Side-chain substitutions in a minibinder against a bacterial CMP/dCMP-type deaminase domain

The target was a bacterial CMP/dCMP-type deaminase domain-containing protein, possibly a single domain of it, with the sequence: MNSFDIEQLKSAIAVARQAREHGNHPFGAILVDKNNQVLLSAENTVLTGHDCTGHAETNLVRMATQRYSSVELADCTLYSSTDPCAMCAGAIYWSGIKRVVFALSEIDLYEIVGPSPDHLYLPCREVFSHSQRKIEVLGPEPLLEKEAREVHSGFWTTA

The site combined helices, strands and loops, with charged side chains lying among nonpolar ones. The starting binder, 87 residues long, met it mainly through its second and third helices and had the sequence: VLEKIRRAARKALAKAGSPEDRRRIRQQARDLEAYARYLLKKIAKLRRKIKKAKKKGDKKRVEDLEIYLKIAEVLLENAVYLIVPEQ

Computed backbone of the complex, before any changes:
């Protein structure tokens, strides 16, 4: 993972913080093209949208595929604050995006959130291993672990 | 697990039909080795946390941590099967 990727992950974490400030789960994603230009950002909108599919990565893919061809998206990188869930991995697959980079691991997330029947323990790497396309996955990033955890601080306090 | 990932990568490289596929397989193997090293470190930390929680008699925390340890162990075991040749 290069220094540009690390800077983009910091931006995705900032989007996650914005999602939390807007009343949603603290998850964020950005899309960057082959020329290192940020094309799109997306927040989690599950709570405010009343939409269980309103994950940051799925929202990002929806917007991206409305604006860009799969050929254009094949040269893009999706940066996520957290390892994409199985639903988001499927969305990324169908978009044509071939590079995914994330900051916080699924295990670290589960430690923060606590045990839940809503957790589907299927990381994006395993989803993509069934792909006819090669999708490059980079993450988690240990240098950002503290920063990536901090956006969740006090959010998932159990009822 | 690291040697198993290297072996799987060598098998995939032997079947690769192009220089582009070979480059991608090598990059995938490097990422998977880094991921496996991360998982090994995480497993070690979880085991230390479990030992500490057992000493305190915190049964709920032990139960929770053992779930996360099991997940990490399964992910590490599965990492060797994540090498995918380019189609």
């Amino acid at each position: 993972m290069n220094s540009f990727d690390i800077e983009q992950l910091k931006s995705a974490i900032a989007v996650a913080r914005q999602a939390r400030e807007h009343g949603n789960h603290p998850f964020g994603a950005i899309l960057v093209d082959k020329n290192n230009q940020v094309l799109l950002s997306a927040e989690n909108t599950v709570l405010t949208g009343h939409d269980c599919t309103g994950h940051a990565e799925t929202n990002l893919v929806r917007m991206a595929t409305q604006r860009y061809s799969s050929v254009e998206l094949a040269d893009c990188t999706l940066y996520s604050s957290t390892d994409p869930c199985a639903m988001c991995a499927g969305a990324i697959y169908w978009s044509g995006i071939k590079r995914v980079v994330f900051a916080l691991s699924e295990i670290d997330l589960y430690e923060i959130v606590g045990p839940s029947p809503d957790h589907l323990y299927l990381p994006c790497r395993e989803v993509f291993s069934h792909s006819q396309r090669k999708i490059e996955v980079l993450g988690p990033e240990p240098l950002l672990e503290k920063e990536a955890r901090e956006v969740h601080s006090g959010f998932w306090t159990t009822a | 697990v690291l040697e198993k990932i290297r072996r799987a990568a060598r098998k995939a490289l032997a079947k690769a039909g192009s220089p582009e596929d070979r480059r991608r397989i090598r990059q995938q193997a490097r990422d998977l080795e880094a991921y496996a090293r991360y998982l090994l470190k995480k497993i070690a930390k979880l085991r230390r946390k479990i030992k500490k929680a057992k000493k305190k008699g915190d049964k709920k925390r032990v139960e929770d941590l053992e779930i996360y340890l099991k997940i990490a162990e399964v992910l590490l075991e599965n990492a060797v099967y994540l090498i995918v040749p380019e189609q």

All structures, and every gain, loss or lack of effect described here, were computed rather than measured. Each design was made from the best so far, termed the incumbent, and its substitutions were carried forward only if it surpassed that incumbent.

1. On this prediction, L75Y would make binding stronger. Leucine on the binder's third helix had rested against target I107 and P123. Tyrosine retained both, reached target Y121, and hydrogen-bonded to E106 and the backbone of L122. A ring tipped with a hydroxyl appeared to suit this nonpolar patch with polar edges, and the design became the incumbent.

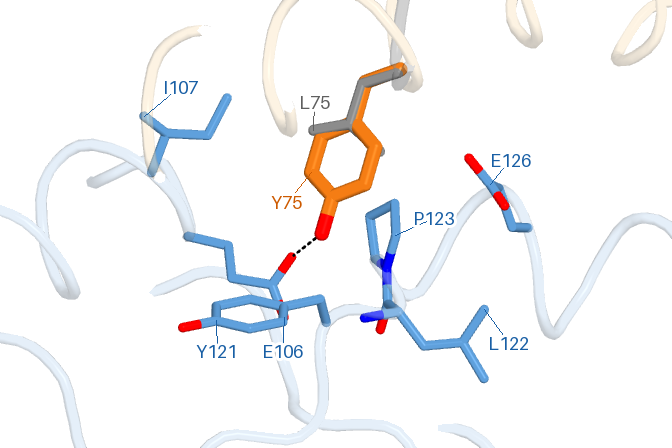
L75Y, with the old side chain in gray, the new in orange, and target residues including E106, I107, Y121, L122 and P123 in blue. Only one of the repeated predictions is pictured each time, with dashes for its possible hydrogen bonds; only those that persist from model to model count as bonds in the text.

2. I71T + Y75L represented a large predicted regression from the incumbent. No reliable bound arrangement emerged. Since leucine at binder position 75 had supported an interface at the start, the small, polar threonine probably added to the damage by weakening the contact with target Y121.

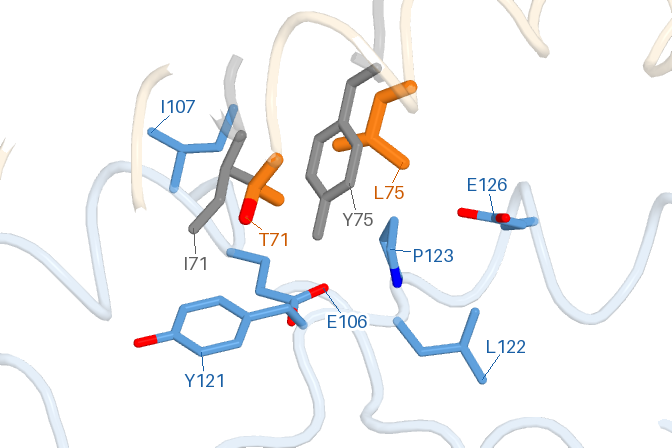
I71T + Y75L beside target E106, I107, Y121 and P123.

3. What Y75M produced in the model was much weaker binding. The binder could not be placed with confidence, so methionine's contacts were unknown. Its flexible side chain lacked the ring and hydroxyl that had engaged target E106, L122 and P123, a plausible cause.

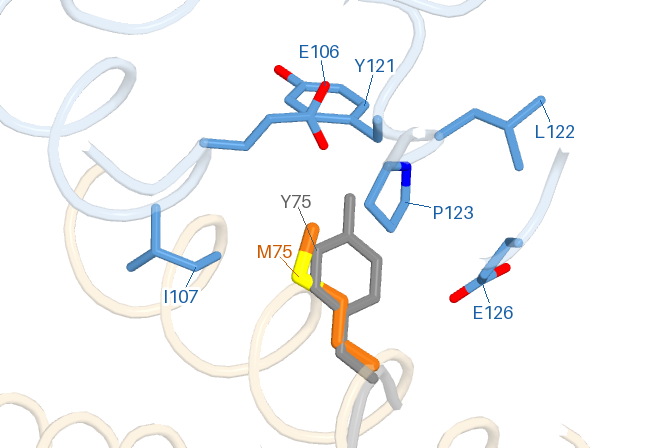
Y75M near target E106, I107, L122 and P123.

4. With Y38F + Y75L, predicted binding suffered. Phenylalanine on the binder's second helix still lay against target S105 and P140 but lost the hydrogen bonds to S105 and D108. Leucine likewise gave up the polar contacts of Y75, and binder N78 no longer pressed against target E126. Reverting position 75 was already expected to cost something, so the share due to Y38F remained unresolved.

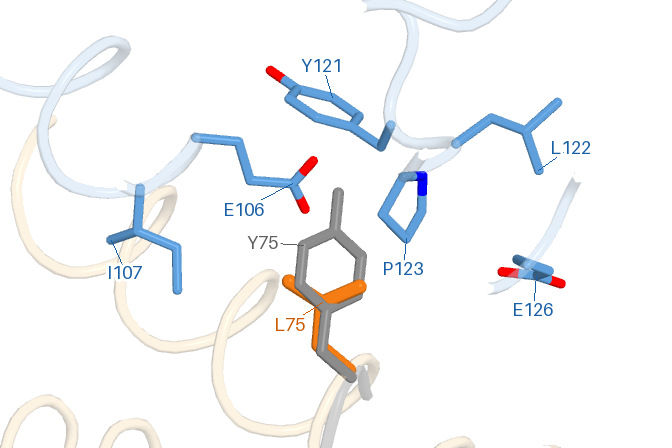
Y75L among target E106, I107, Y121, P123 and E126.

5. For computed binding to the target, Y68Q was detrimental. The third-helix tyrosine had covered target Y110, E111 and P115 and hydrogen-bonded to the Y110 backbone. Glutamine merely grazed E111, which suggested that polarity could not replace the ring's reach and surface.

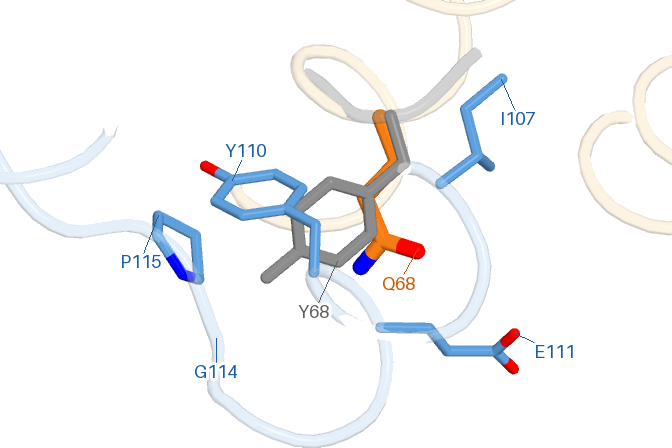
Y68Q opposite target Y110, E111 and P115.

6. V84N was predicted to leave binding about the same. This binder loop residue had only brushed target K134, and asparagine made no lasting contact, so there was apparently little to lose.

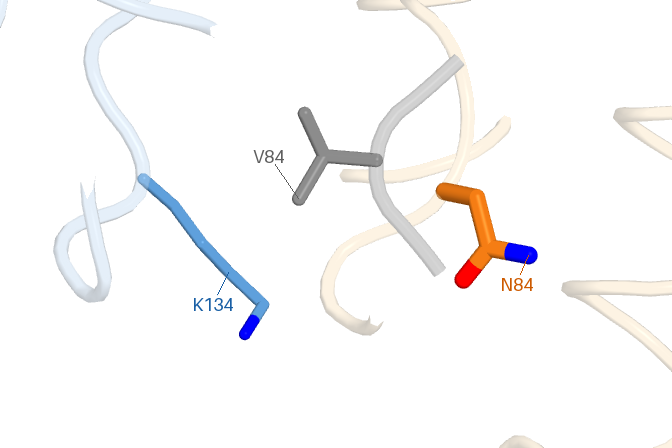
V84N near target K134.

7. Y38L marked a modelled regression from the incumbent. Leucine settled against target P140 and P142 but lost the hydrogen bonds to S105 and D108. Nonpolar contact with the prolines seemed insufficient compensation.

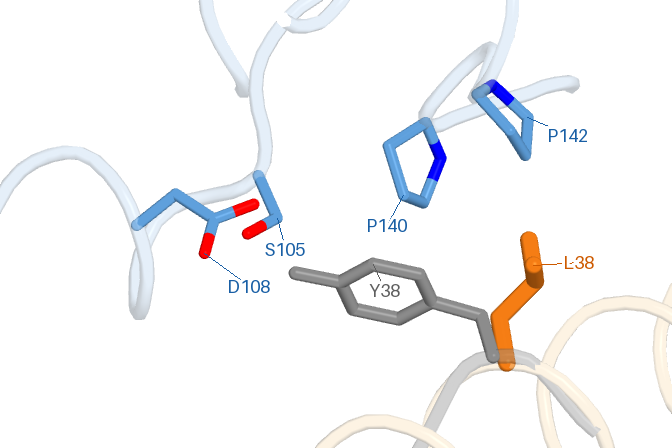
Y38L with target S105, D108, P140 and P142.

8. Y35Q + K49R produced far weaker predicted binding. On the binder's second helix, Y35 had leaned on target R125, and K49 had formed a salt bridge with target E111. The new complex was too uncertain to interpret. Arginine preserved the charge, making loss of the ring a plausible cause, but neither substitution was tested alone.

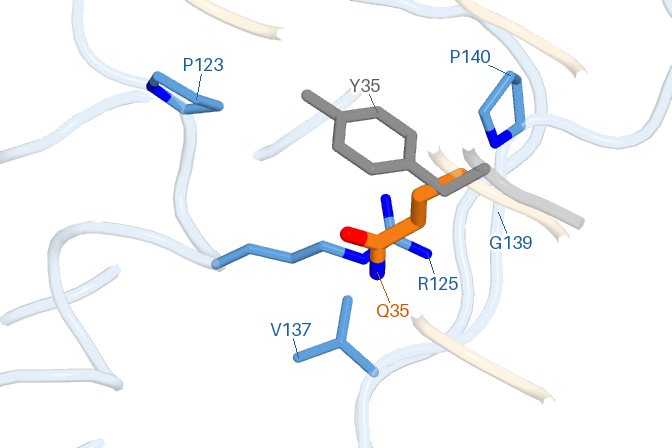
Y35Q, superimposed on the earlier design's pose, near target R125, V137 and P140.

9. In the case of Y38Q, computed binding suffered. Glutamine hydrogen-bonded to the backbone of target P140 and contacted P140 and P142. Like leucine, it left target S105 and D108 unengaged, supporting the inference that tyrosine's value lay in reaching them.

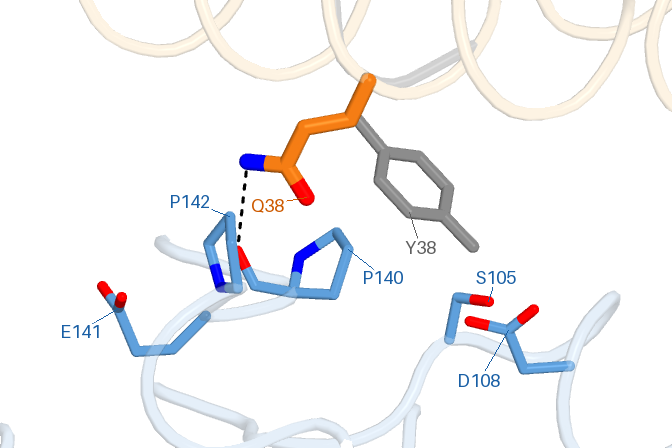
Y38Q beside target S105, D108, P140 and P142.

10. For predicted binding, V84A was essentially neutral. The marginal contact with target K134 disappeared, as did the packing of binder L82 against target E126, without evident cost.

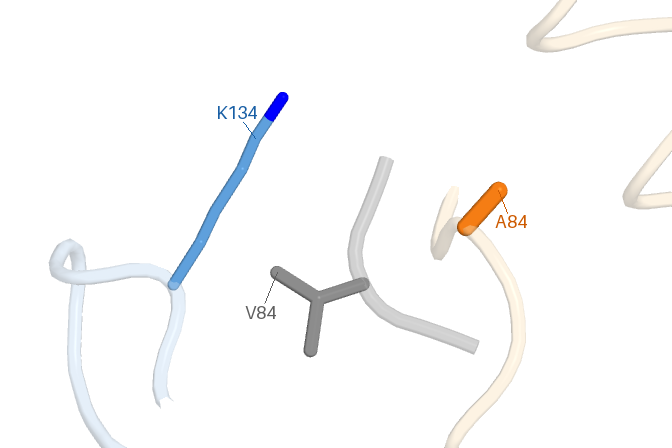
V84A alongside target K134.

11. According to the prediction, D31N would strengthen binding. Aspartate on the binder's second helix had placed a negative charge near the acidic target E136. Neutral asparagine hydrogen-bonded to that residue and lay against target L138, probably turning repulsion into attraction with little change in size. It joined Y75 in the incumbent.

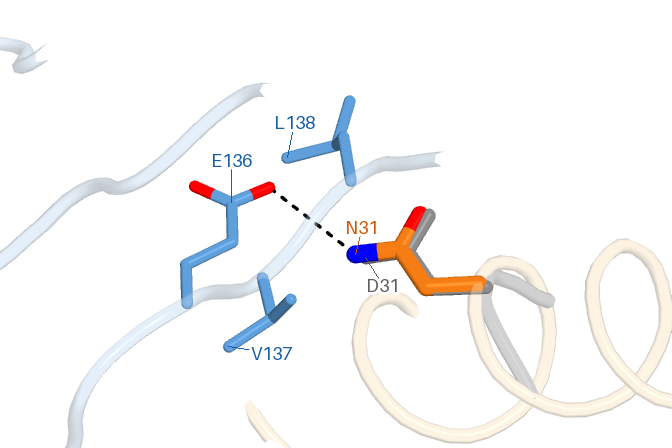
D31N facing target E136, V137 and L138.

12. R24K + Y75M amounted to a large computed regression. Binder R24 had rested on target K134, which lysine scarcely reached. Methionine kept target I107 but lost P123 and the hydrogen bonds to E106 and L122. Y75M had been very damaging alone and might have sufficed here, leaving the effect of R24K unknown.

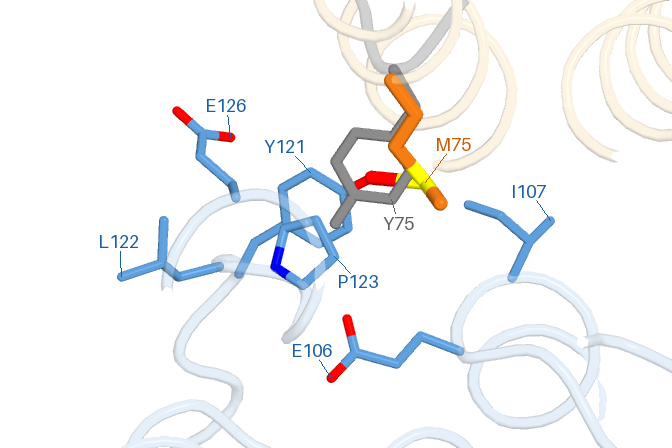
Y75M with target E106, I107, L122 and P123.

13. What R24F yielded was tighter predicted binding. Arginine on the binder's second helix had contacted target K134, whereas phenylalanine covered both K134 and I135, and binder D21 gained a salt bridge with K134. An uncharged ring presumably suited the lysine's hydrocarbon stem while leaving its amine available to the aspartate. F24 was carried forward.

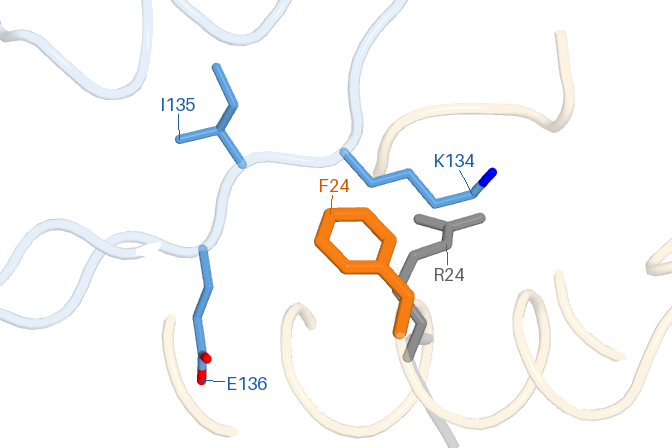
R24F against target K134, I135 and E136.

14. With N31W + K49Y, modelled binding suffered greatly. Tryptophan retained a hydrogen bond to target E136 and spread over M1, E136 and L138, while tyrosine lost the salt bridge to target E111 and found no stable partner. Either the missing charge pair or the added bulk could have been responsible.

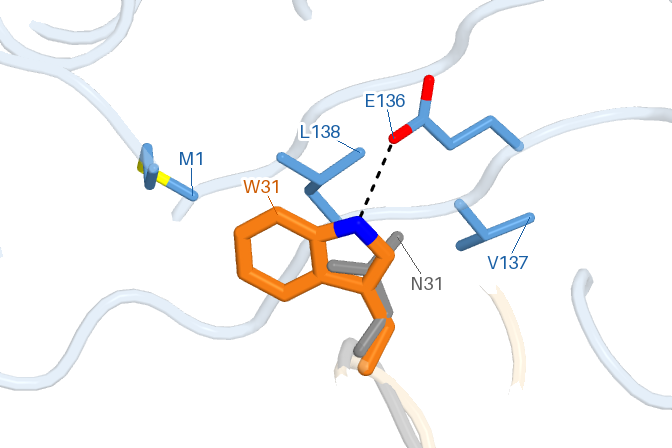
N31W among target M1, E136, V137 and L138.

15. For expected binding to the target, Y75Q was detrimental. Glutamine kept contact with target P123 but lost I107 and the hydrogen bonds to E106 and L122. Binder N31 regained contact with target L138, yet this apparently could not offset the missing tyrosine.

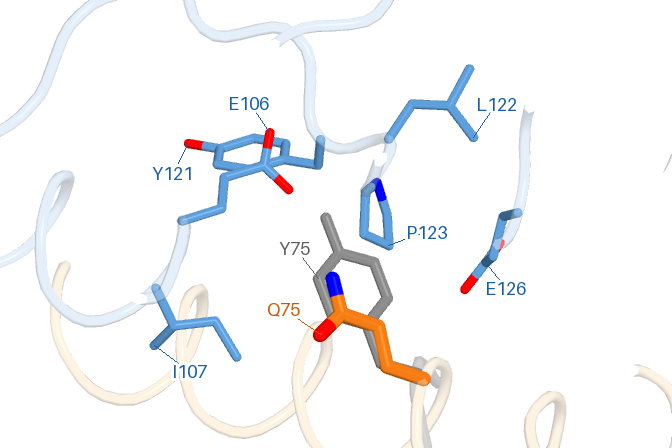
Y75Q near target E106, I107, L122 and P123.

16. On this prediction, A34R would make little difference to binding. Alanine on the binder's second helix had no persistent partner, and arginine only skimmed target M1 and L138, consistent with a position at the interface's margin.

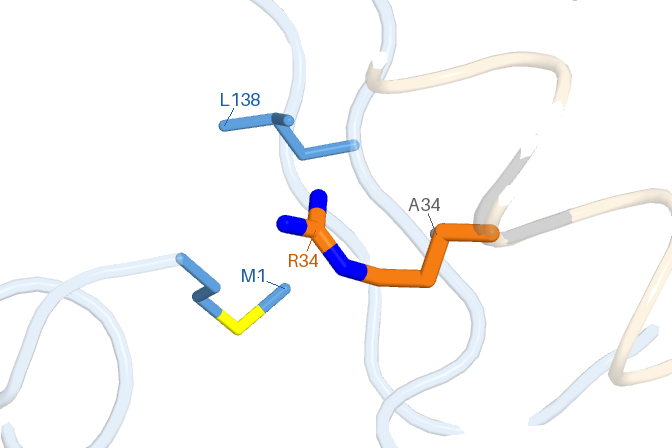
A34R near target M1 and L138.

17. I71L + V84R represented a predicted improvement on the incumbent. Leucine on the binder's third helix kept target Y121 and added Y110, while arginine lightly touched target S129, as valine had, and H130. Binder N31 gained contact with target L138, although binder Y75 lost its hydrogen bond to the target L122 backbone. A better fit of leucine against the tyrosines was a plausible explanation, but the substitutions were not separated, and both were kept.

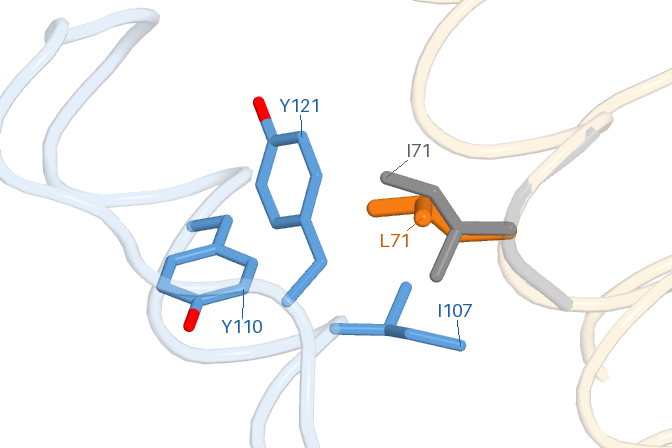
I71L beside target I107, Y110 and Y121.

18. What F24R produced was much weaker computed binding. Arginine still lay against target K134 but brought like charges together, and both the contact with target I135 and the salt bridge from binder D21 vanished. Binder L82 also lost contact with target E126. These changes supported the interpretation of design 13, without clearly explaining why the loss exceeded the earlier gain.

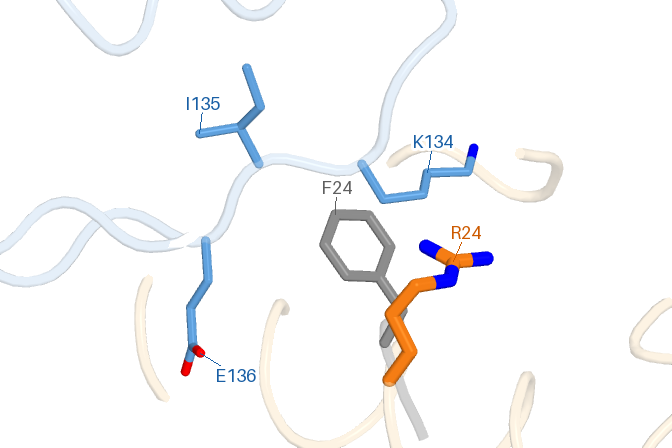
F24R facing target K134, I135 and E136.

The best design overall was design 17, which carried R24F + D31N + I71L + L75Y + V84R. It was predicted to bind far better than the starting binder, with a confidently modelled interface, and had the sequence: VLEKIRRAARKALAKAGSPEDRRFIRQQARNLEAYARYLLKKIAKLRRKIKKAKKKGDKKRVEDLEIYLKLAEVYLENAVYLIRPEQ

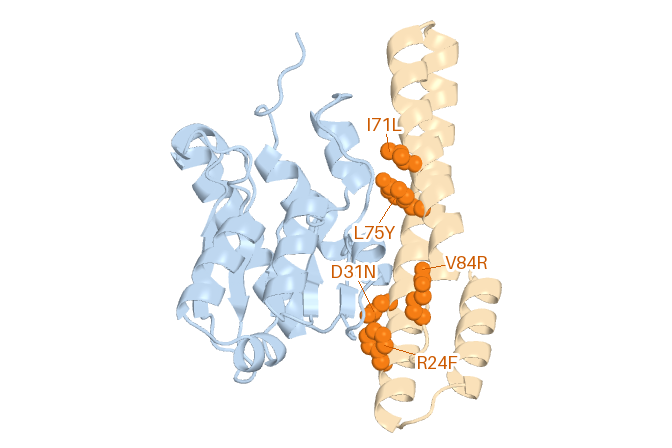
The final complex, with the target in pale blue, the binder in pale orange, and side chains differing from the start as orange spheres.

Taken together, the predictions favored tyrosines that combined packing with hydrogen bonding: binder Y75 at target E106, I107 and P123, binder Y38 at target S105, D108 and P140, and binder Y68 at target Y110 and E111. They also favored an uncharged aromatic at binder position 24 against target K134 and I135, with binder D21 supplying the opposite charge, and a neutral amide at position 31 facing target E136. A nonpolar side chain appeared appropriate at position 71, beside target Y110 and Y121. Binder Y35 and K49 seemed worth retaining, although, like position 71, they were changed only in pairs. Binder K42, D64, N78 and L82 made contacts but went untested, while positions 34 and 84 tolerated the substitutions tried. The predictions disfavored replacing the interface tyrosines with leucine, methionine or glutamine wherever this was tried, and placing like charges beside target K134 or E136.